# Editing an antibody against a DUF4286 family protein

The target was a DUF4286 family protein from Flavobacteriales, and the sequence used may represent a single domain of it.

Target sequence: MISTMIIYNVTVSVDKSIVNDWLKWMRNDHVPEIISTKIFNKAQINRLITENDSGHTFAVSYSCKSMKDLHNYQVNYAPLLQQKHFKKFGDKAVAFRTIMEVIDIF

The binder was an antibody Fv, made of a heavy and a light variable domain.

Starting design: VH: EVQLVQSGAEVKKPGSSVKVSCKASGGTFIDGSISWVRQAPGQGLEWMGAIFLILDVTNYAQKFQGRVTITADESTSTAYMELSSLRSEDTAVYYCARIESGLMYFAYWGQGTLVTVSS VL: NFMLTQPHSVSESPGKTVTISCTRSSGSIEYYLVQWYQQRPGSAPTTVIYENDERPSGVPDRFSGSIDSSSNSASLTISGLKTEDEADYYCQSLEFPKFHTIFGGGTKLTVL

This is the structural model for those sequences.
Amino acid sequence: MISTMIIYNVTVSVDKSIVNDWLKWMRNDHVPEIISTKIFNKAQINRLITENDSGHTFAVSYSCKSMKDLHNYQVNYAPLLQQKHFKKFGDKAVAFRTIMEVIDIF
Amino acid sequence: EVQLVQSGAEVKKPGSSVKVSCKASGGTFIDGSISWVRQAPGQGLEWMGAIFLILDVTNYAQKFQGRVTITADESTSTAYMELSSLRSEDTAVYYCARIESGLMYFAYWGQGTLVTVSS
Amino acid sequence: NFMLTQPHSVSESPGKTVTISCTRSSGSIEYYLVQWYQQRPGSAPTTVIYENDERPSGVPDRFSGSIDSSSNSASLTISGLKTEDEADYYCQSLEFPKFHTIFGGGTKLTVL
């Protein structure tokens, strides 16, 4: 059986004045803390390249095996970790969240 | 074994506030979350909000945003729910319910507190 | 967001099997895990099923849960009905992206 993979994606619009601080904190503190929950086996930070954005929007994707794993994250960790992000950056880093199922990999 | 014991029944007038307590014993208080769920007479369960105890992070149902305040006191192992601007339709049994860290459901429930709002 | 719709009441005889449905109004039931709670008269709720089909310790195996993608619904099935199973039953799921708890309207099970 191929392990079904779920991607929890957080798209973050980051104010120009704090982008470098946000990336440093995400790389060194926040993403490692989310990985330390042992729910996600991979995380990836991607910068969106668009005509309407000067490079301040990022997609942070966290991979897990199942919706049960994501349910555990949502119940036990997500409120606390989202609060840490909001407390540090507030309205200067605004998140939009999606859940995706990996259908195929080629 | 976790036990949740709530404060006693209350009778309130419209426009006032009520604060219900939920004292936890057993387990480690700070590990997990406490939700408040109400049930009007003859009606279903309605989630009002929760507090995640380690950082006092709150999450409120939209319907109650602005009227409900959920707090906790670690030193007494007690959570509180305060509902303001009471109306007759707020007459209900109010439950606290706890999810221990690592669980995905409300494993422990208080006995319920009847709040009656009448003129 | 979404609603969880349950029949108002169901009834069945002791020893028989009953199924209580819980239909999700939007978003596919395949992805949003369902819990089931039992509430006997005058008592606080207790969990009988979580994450679609898991039983907490101490819940008899005659309680089972399932989902059906074609009807976008979850089901609680109780076999070998006993008079003590007479209760209200609530399904529950989390809203996305704020993770608010949403309960179904509840189903009164009568064992006659």

The site lay mainly along a helical stretch of the target, from Met67 to about Gln83, with a neighboring strand supplying Arg97, Thr98, Ile99 and Glu101. Target residues carry no prefix here, while antibody residues are marked H: for the heavy chain and L: for the light. Numbering is sequential along each chain and follows no antibody scheme.

All structures and binding effects described here were computed, and would need experiments to confirm them. Each mutant was built on, and compared with, the baseline, meaning the best design up to that point.

## Mutant 1: L:F99R

In the starting design, L:Phe99 of CDR-L3 rested against Gln74 and Ala78. With arginine in its place, computed binding went down sharply. The complex could not be modelled with confidence, so no contacts were available to explain the drop.

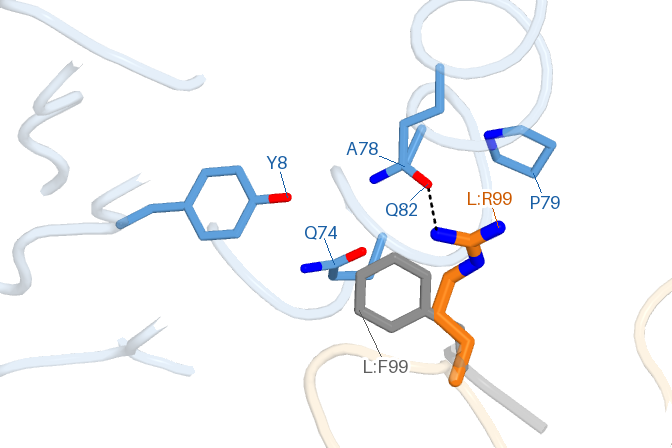
L:F99R near target Tyr8, Gln74, Ala78, Pro79 and Gln82, with the old side chain in gray, the new one in orange and target residues in blue. Each close-up shows one of several predicted models, with close polar atoms joined by dashes; the text goes by what most predictions agree on, which may be fewer bonds.

## Mutant 2: L:Y31N

L:Tyr31 of CDR-L1 lay against Met67 and Glu101 and formed a hydrogen bond to the latter. Changing it to asparagine sent computed binding down and left the antibody's placement uncertain. Asparagine can also form hydrogen bonds, but it was probably too short to stand in for tyrosine.

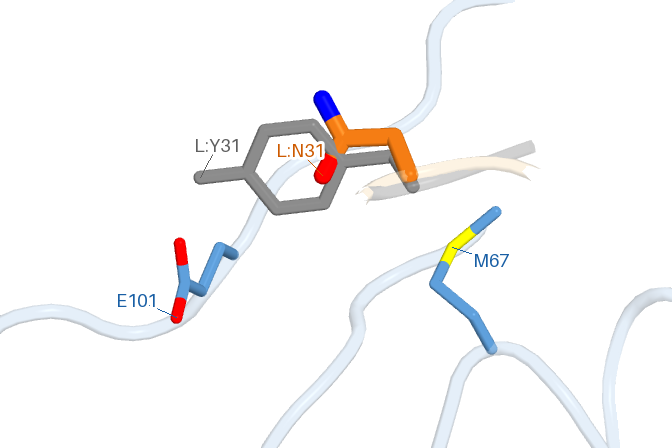
L:Y31N with target Met67 and Glu101.

## Mutant 3: L-leucine for methionine, H:M104L

Leucine replaced H:Met104, a CDR-H3 residue that touched His71 and Asn72. Computed binding went down steeply, and no reliable arrangement of the complex emerged. Both side chains are hydrophobic and similar in size, which suggested that shape mattered: flexible, unbranched methionine may have fitted where branched leucine could not.

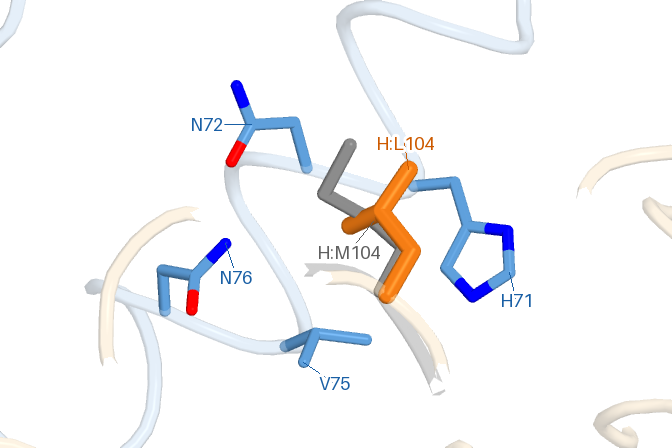
H:M104L beside target His71, Asn72, Val75 and Asn76.

## Mutant 4: L:E54K

This edit reversed the charge of L:Glu54 in CDR-L2, which formed a salt bridge with Lys68. Computed binding went down. The new lysine sat close to Lys68, making repulsion a likely cause. L:Glu51 picked up a salt bridge to Lys68, but farther away H:Phe52 and H:Val57 lost touch with Leu80, as did L:Pro97 with Arg97.

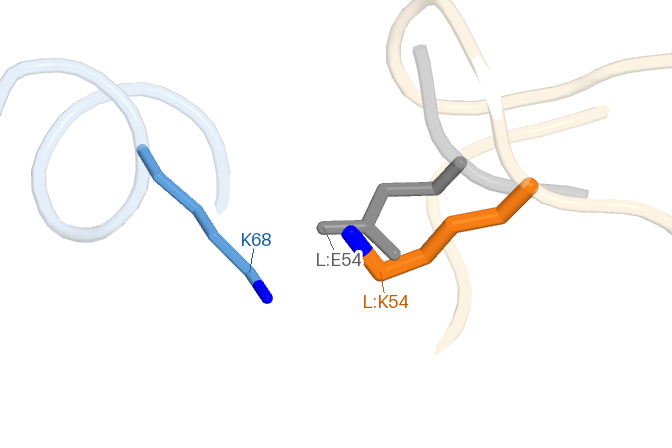
L:E54K with target Lys68.

## Mutant 5: L:Y31F

Phenylalanine removed only the hydroxyl of L:Tyr31, the residue that met Met67 and hydrogen-bonded to Glu101. Relative to the baseline, still the starting design, computed binding went down. The ring kept both neighbors, but the hydrogen bond was gone. Together with L:Y31N, this suggested that the position needed a hydrogen-bond donor held at the full reach of an aromatic ring.

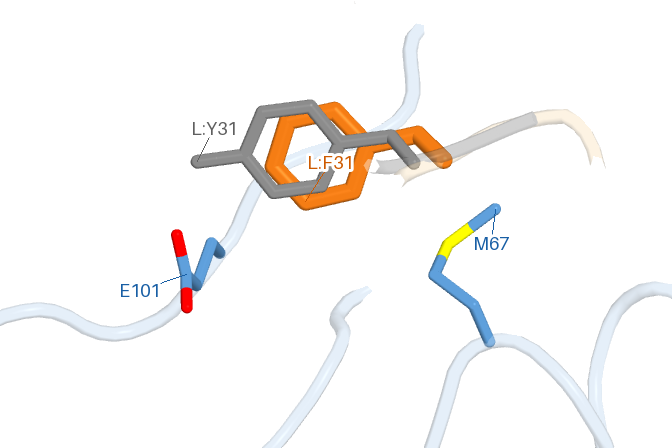
L:Y31F with target Met67 and Glu101.

## Mutant 6: L:P97I

L:Pro97 of CDR-L3, which touched Arg97 on the target strand, became isoleucine. Computed binding went up by a large margin, and this mutant became the baseline.

L:Ile97 reached Ile99 as well as Arg97. Its neighbor L:Phe96 also changed partners, leaving Tyr8, Arg97 and Thr98 for Met67, Leu70 and His71. Proline restricts the backbone, so replacing it may have let the loop settle against the helix while adding hydrophobic contact with the strand.

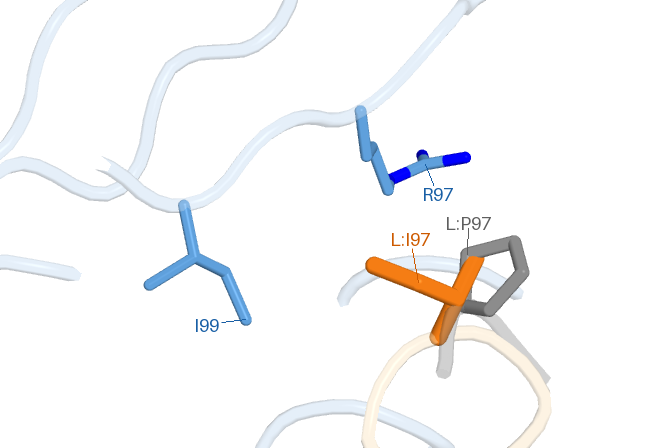
L:P97I beside target Arg97 and Ile99.

## Mutant 7: L:Y32N

In the new baseline, L:Tyr32 of CDR-L1 leaned on Met67. Asparagine here drove computed binding far down. The smaller residue only grazed His71, so losing the aromatic cover on Met67 was a plausible cause. The effects also spread: L:Glu30 came near the like-charged Glu101, L:Glu51 left His71 and paired with Lys68, and L:Glu54 lost its salt bridge.

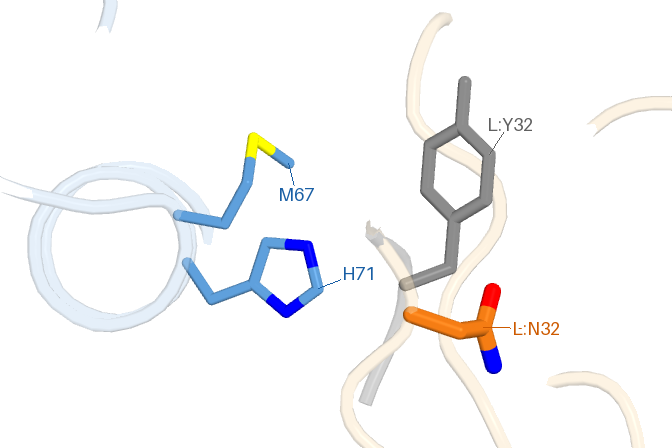
L:Y32N with target Met67 and His71.

## Mutant 8: L:F96L

L:Phe96 sat among Met67, Leu70, His71, Gln74 and Ile99, with a backbone hydrogen bond to Gln74. Leucine left computed binding about level, and the baseline kept phenylalanine.

L:Leu96 retained His71, Gln74, Ile99 and the backbone bond, though it no longer reached Met67 or Leu70. L:Tyr32 and the backbone of L:Leu33 gained contacts with His71, while L:Glu51 lost its hold on His71 and Lys68. These changes may have roughly cancelled.

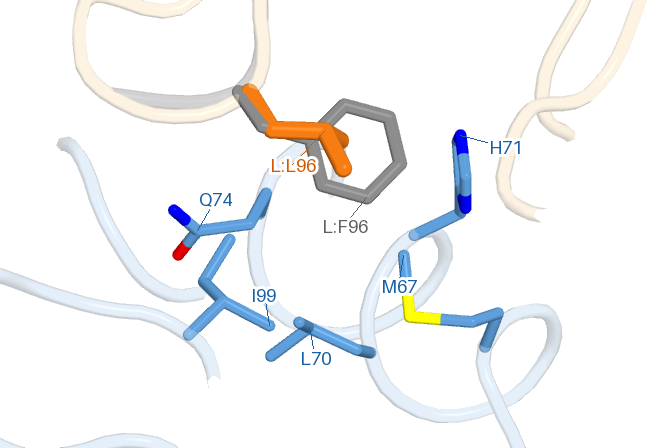
L:F96L among target Met67, Leu70, His71, Gln74 and Ile99.

## Mutant 9: H:G102H

Histidine was placed at H:Gly102 of CDR-H3, which made a backbone hydrogen bond to Asn76. Computed binding went a long way down. The histidine found no stable partner on the target, and in the light chain L:Ile97 lost Arg97 and Ile99 while L:Glu51 no longer lay against His71. Glycine permits tight approaches and unusual backbone angles, and the loop probably depended on one or both.

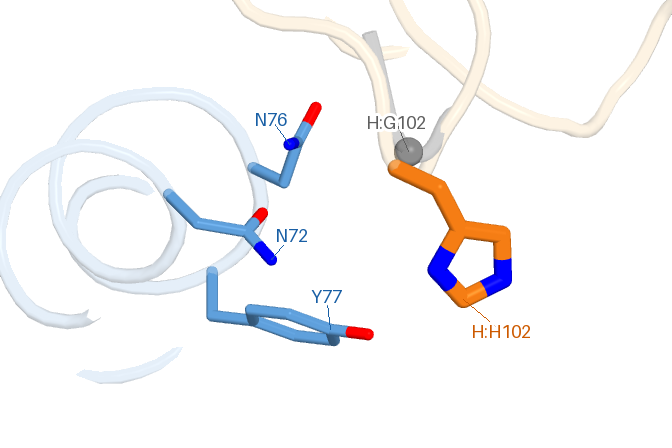
H:G102H near target Asn72, Asn76 and Tyr77.

## Mutant 10: H:S101D

The adjacent H:Ser101 made only glancing contact with Asn76. When it became aspartate, computed binding went down. Aspartate brushed Asn76 just as lightly, so the contacts did not explain the result. One possibility was the cost of bringing an unpaired charge to the edge of the interface.

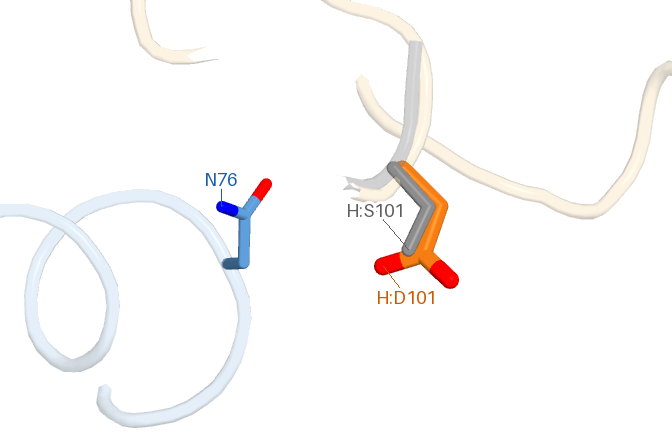
H:S101D with target Asn76.

## Mutant 11: H:I99S

H:Ile99 of CDR-H3, which lay against Val75, was changed to serine. Computed binding went down heavily, and the mutant could not be placed confidently on the target. A small polar side chain was presumably a poor substitute beside hydrophobic Val75, and it may also have given the loop less support.

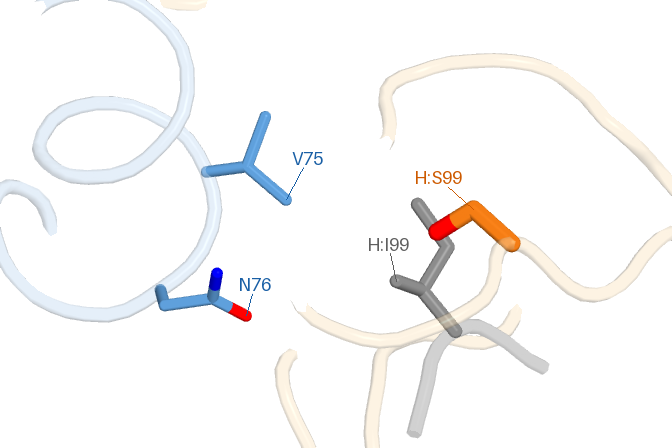
H:I99S near target Val75 and Asn76.

## Mutant 12: L:Q35N

This edit shortened L:Gln35 of CDR-L1, which only just reached His71, by one methylene group. Computed binding went down. The asparagine had no lasting target contact, and L:Leu33 and L:Glu51 stopped pressing against Lys68. L:Glu51 gained a salt bridge to that lysine but lost its hydrogen bond to His71. The glutamine may therefore have served mainly to position its neighbors.

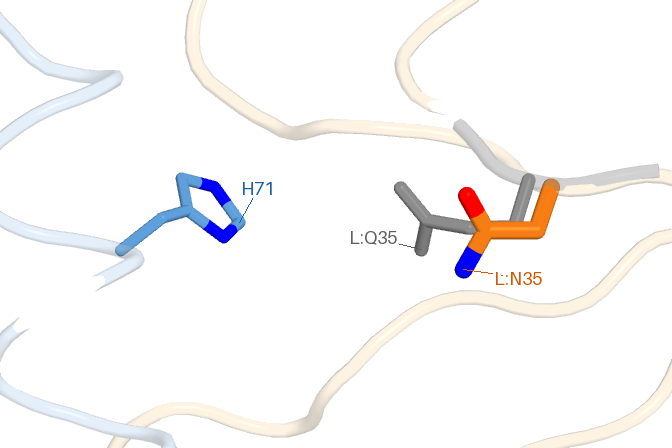
L:Q35N with target His71.

## Mutant 13: L:F99R with L:Ile97 present

Arginine again replaced L:Phe99, which in this baseline touched Gln74, Ala78, Pro79 and Gln82. Computed binding went up, and the edit was carried forward alongside L:P97I.

L:Arg99 lay along Gln74, Ala78 and Pro79 and hydrogen-bonded to Gln82. That bond apparently outweighed some lost packing, between H:Val57 and Leu80 and between Gln74 and both L:Leu94 and L:Phe96. The same edit had sent computed binding sharply down in the starting design, and the two backgrounds differed only by L:P97I. A reshaped CDR-L3 probably presented the arginine differently, which illustrates how the value of an edit can depend on its neighbors.

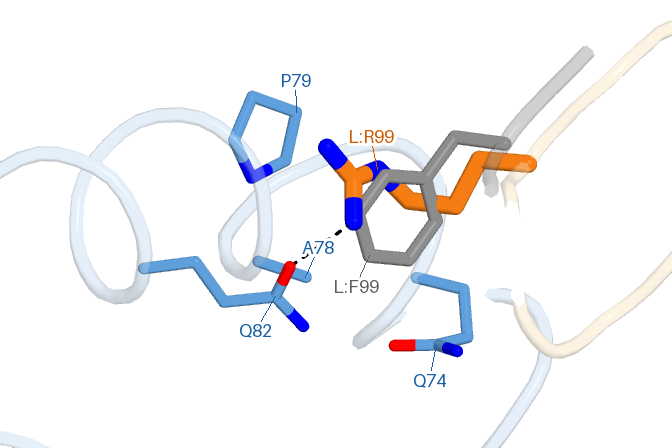
L:F99R beside target Gln74, Ala78, Pro79 and Gln82.

## Mutant 14: L:R99K

Lysine preserved the positive charge of L:Arg99, which ran past Gln74, Ala78 and Pro79 to bond with Gln82. With this swap, computed binding went down. Lysine kept the same partners and the hydrogen bond, so the local contacts gave no clear reason, although L:Tyr32 lost Met67. Arginine's longer reach and flat guanidinium group may have fitted the surface better.

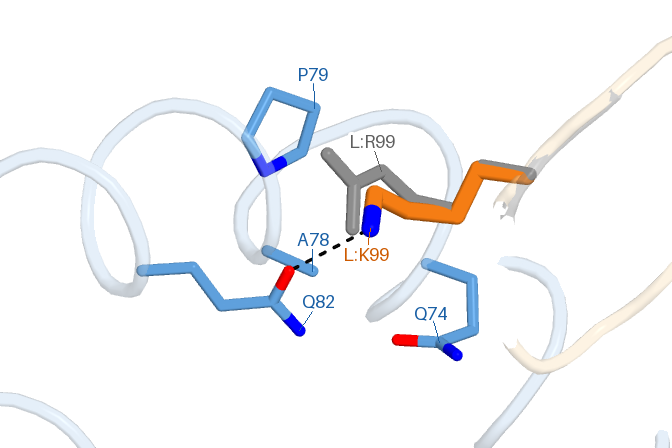
L:R99K with target Gln74, Ala78, Pro79 and Gln82.

## Mutant 15: H:L55G

H:Leu55 of CDR-H2 rested on Leu80 in this baseline, and glycine removed its side chain altogether. Computed binding went up, making this mutant the new baseline. In place of the Leu80 contact, H:Gly55 formed a backbone hydrogen bond to Gln83. Its small size and flexibility probably let the loop approach the helix in a geometry that leucine had hindered.

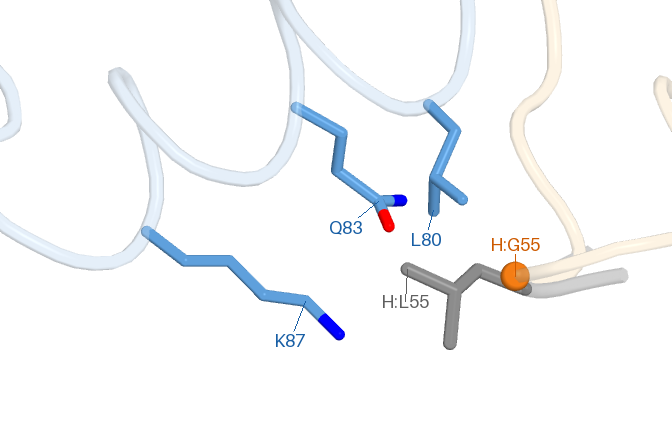
H:L55G near target Leu80, Gln83 and Lys87.

## Mutant 16: L:F96Y

Tyrosine added a hydroxyl to L:Phe96, then in contact with Met67, Leu70, His71 and Ile99 and linked to Gln74 by a backbone hydrogen bond. The edit took computed binding down.

L:Tyr96 gained a hydrogen bond to His71 but lost Leu70. Meanwhile L:Glu51 let go of His71, and the salt bridge from L:Glu54 to Lys68 broke. Since leucine had been tolerated here, the position seemed to prefer a nonpolar side chain, perhaps because a hydroxyl competed for His71.

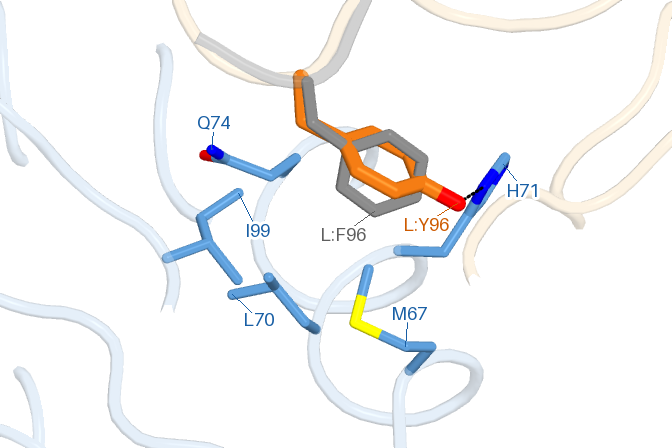
L:F96Y among target Met67, Leu70, His71, Gln74 and Ile99.

## Mutant 17: H:S101F

H:Ser101, still only skimming Asn76, was changed to phenylalanine. Computed binding hardly moved, and serine stayed in the baseline. The ring lay against Asn76 and Tyr77, so there appeared to be room for bulk, but the added contact brought no net benefit. The earlier drop with aspartate thus seemed more a matter of charge than of size.

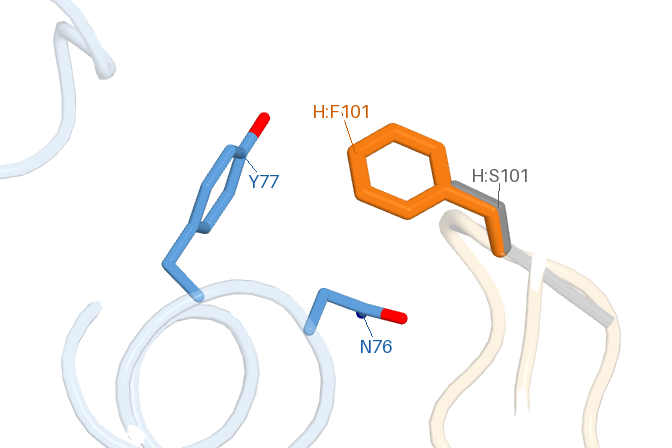
H:S101F with target Asn76 and Tyr77.

## Mutant 18: H:D56T

Threonine replaced H:Asp56 of CDR-H2, a residue in marginal contact with Gln83. Computed binding was essentially unchanged, and the edit was not kept. Threonine was equally peripheral, although L:Asp53 gained a salt bridge to Lys68 elsewhere. The edited side chain probably contributed little to the interface in either form.

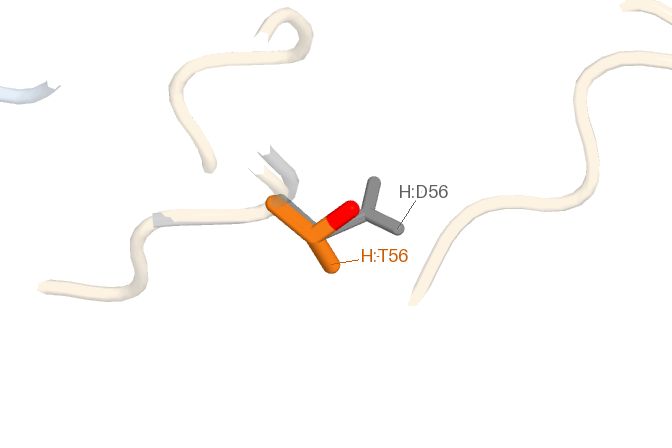
H:D56T, with no target residue near enough to be drawn.

## The final design

The best design was mutant 15, which combined L:P97I, L:F99R and H:L55G. Its computed binding was far above that of the starting design, and its interface was predicted with confidence.

Final design: VH: EVQLVQSGAEVKKPGSSVKVSCKASGGTFIDGSISWVRQAPGQGLEWMGAIFLIGDVTNYAQKFQGRVTITADESTSTAYMELSSLRSEDTAVYYCARIESGLMYFAYWGQGTLVTVSS VL: NFMLTQPHSVSESPGKTVTISCTRSSGSIEYYLVQWYQQRPGSAPTTVIYENDERPSGVPDRFSGSIDSSSNSASLTISGLKTEDEADYYCQSLEFIKRHTIFGGGTKLTVL

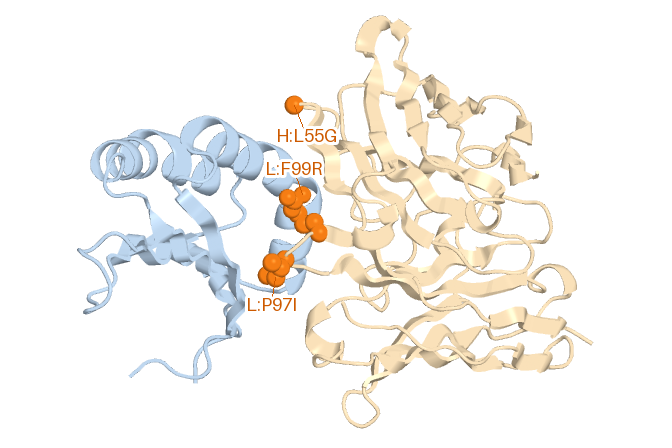
The whole final complex, with the target in pale blue, the antibody in pale orange and the side chains that differ from the start as orange spheres.

## What this target wants from a binder

Where the helix met the strand, the predictions favored aromatic and hydrophobic light-chain residues. L:Tyr31 offered a ring to Met67 and a hydroxyl to Glu101, L:Tyr32 added cover on Met67, and L:Ile97 reached Arg97 and Ile99. L:Phe96 was best kept nonpolar, with leucine doing about as well. Around Lys68 and His71, the favored arrangement used acidic L:Glu54 and L:Glu51, with L:Gln35 probably in support.

At the middle of the helical stretch, the predictions favored hydrophobic H:Ile99 against Val75, unbranched H:Met104 against His71, Asn72 and Val75, and H:Gly102 for a backbone bond to Asn76. Toward the far end they favored hydrogen bonds, from H:Gly55 to Gln83 and from L:Arg99 to Gln82, though the arginine helped only once L:Ile97 was present. H:Ser101 and H:Asp56 lay at the rim and allowed some variation.

The predictions argued against placing a positive charge beside Lys68, putting aspartate at H:Ser101 or bulk at H:Gly102, and trading the CDR-L1 tyrosines or H:Ile99 for small polar residues. They also urged care with conservative swaps, since H:M104L, L:Y31F, L:Q35N, L:R99K and L:F96Y all sent computed binding down.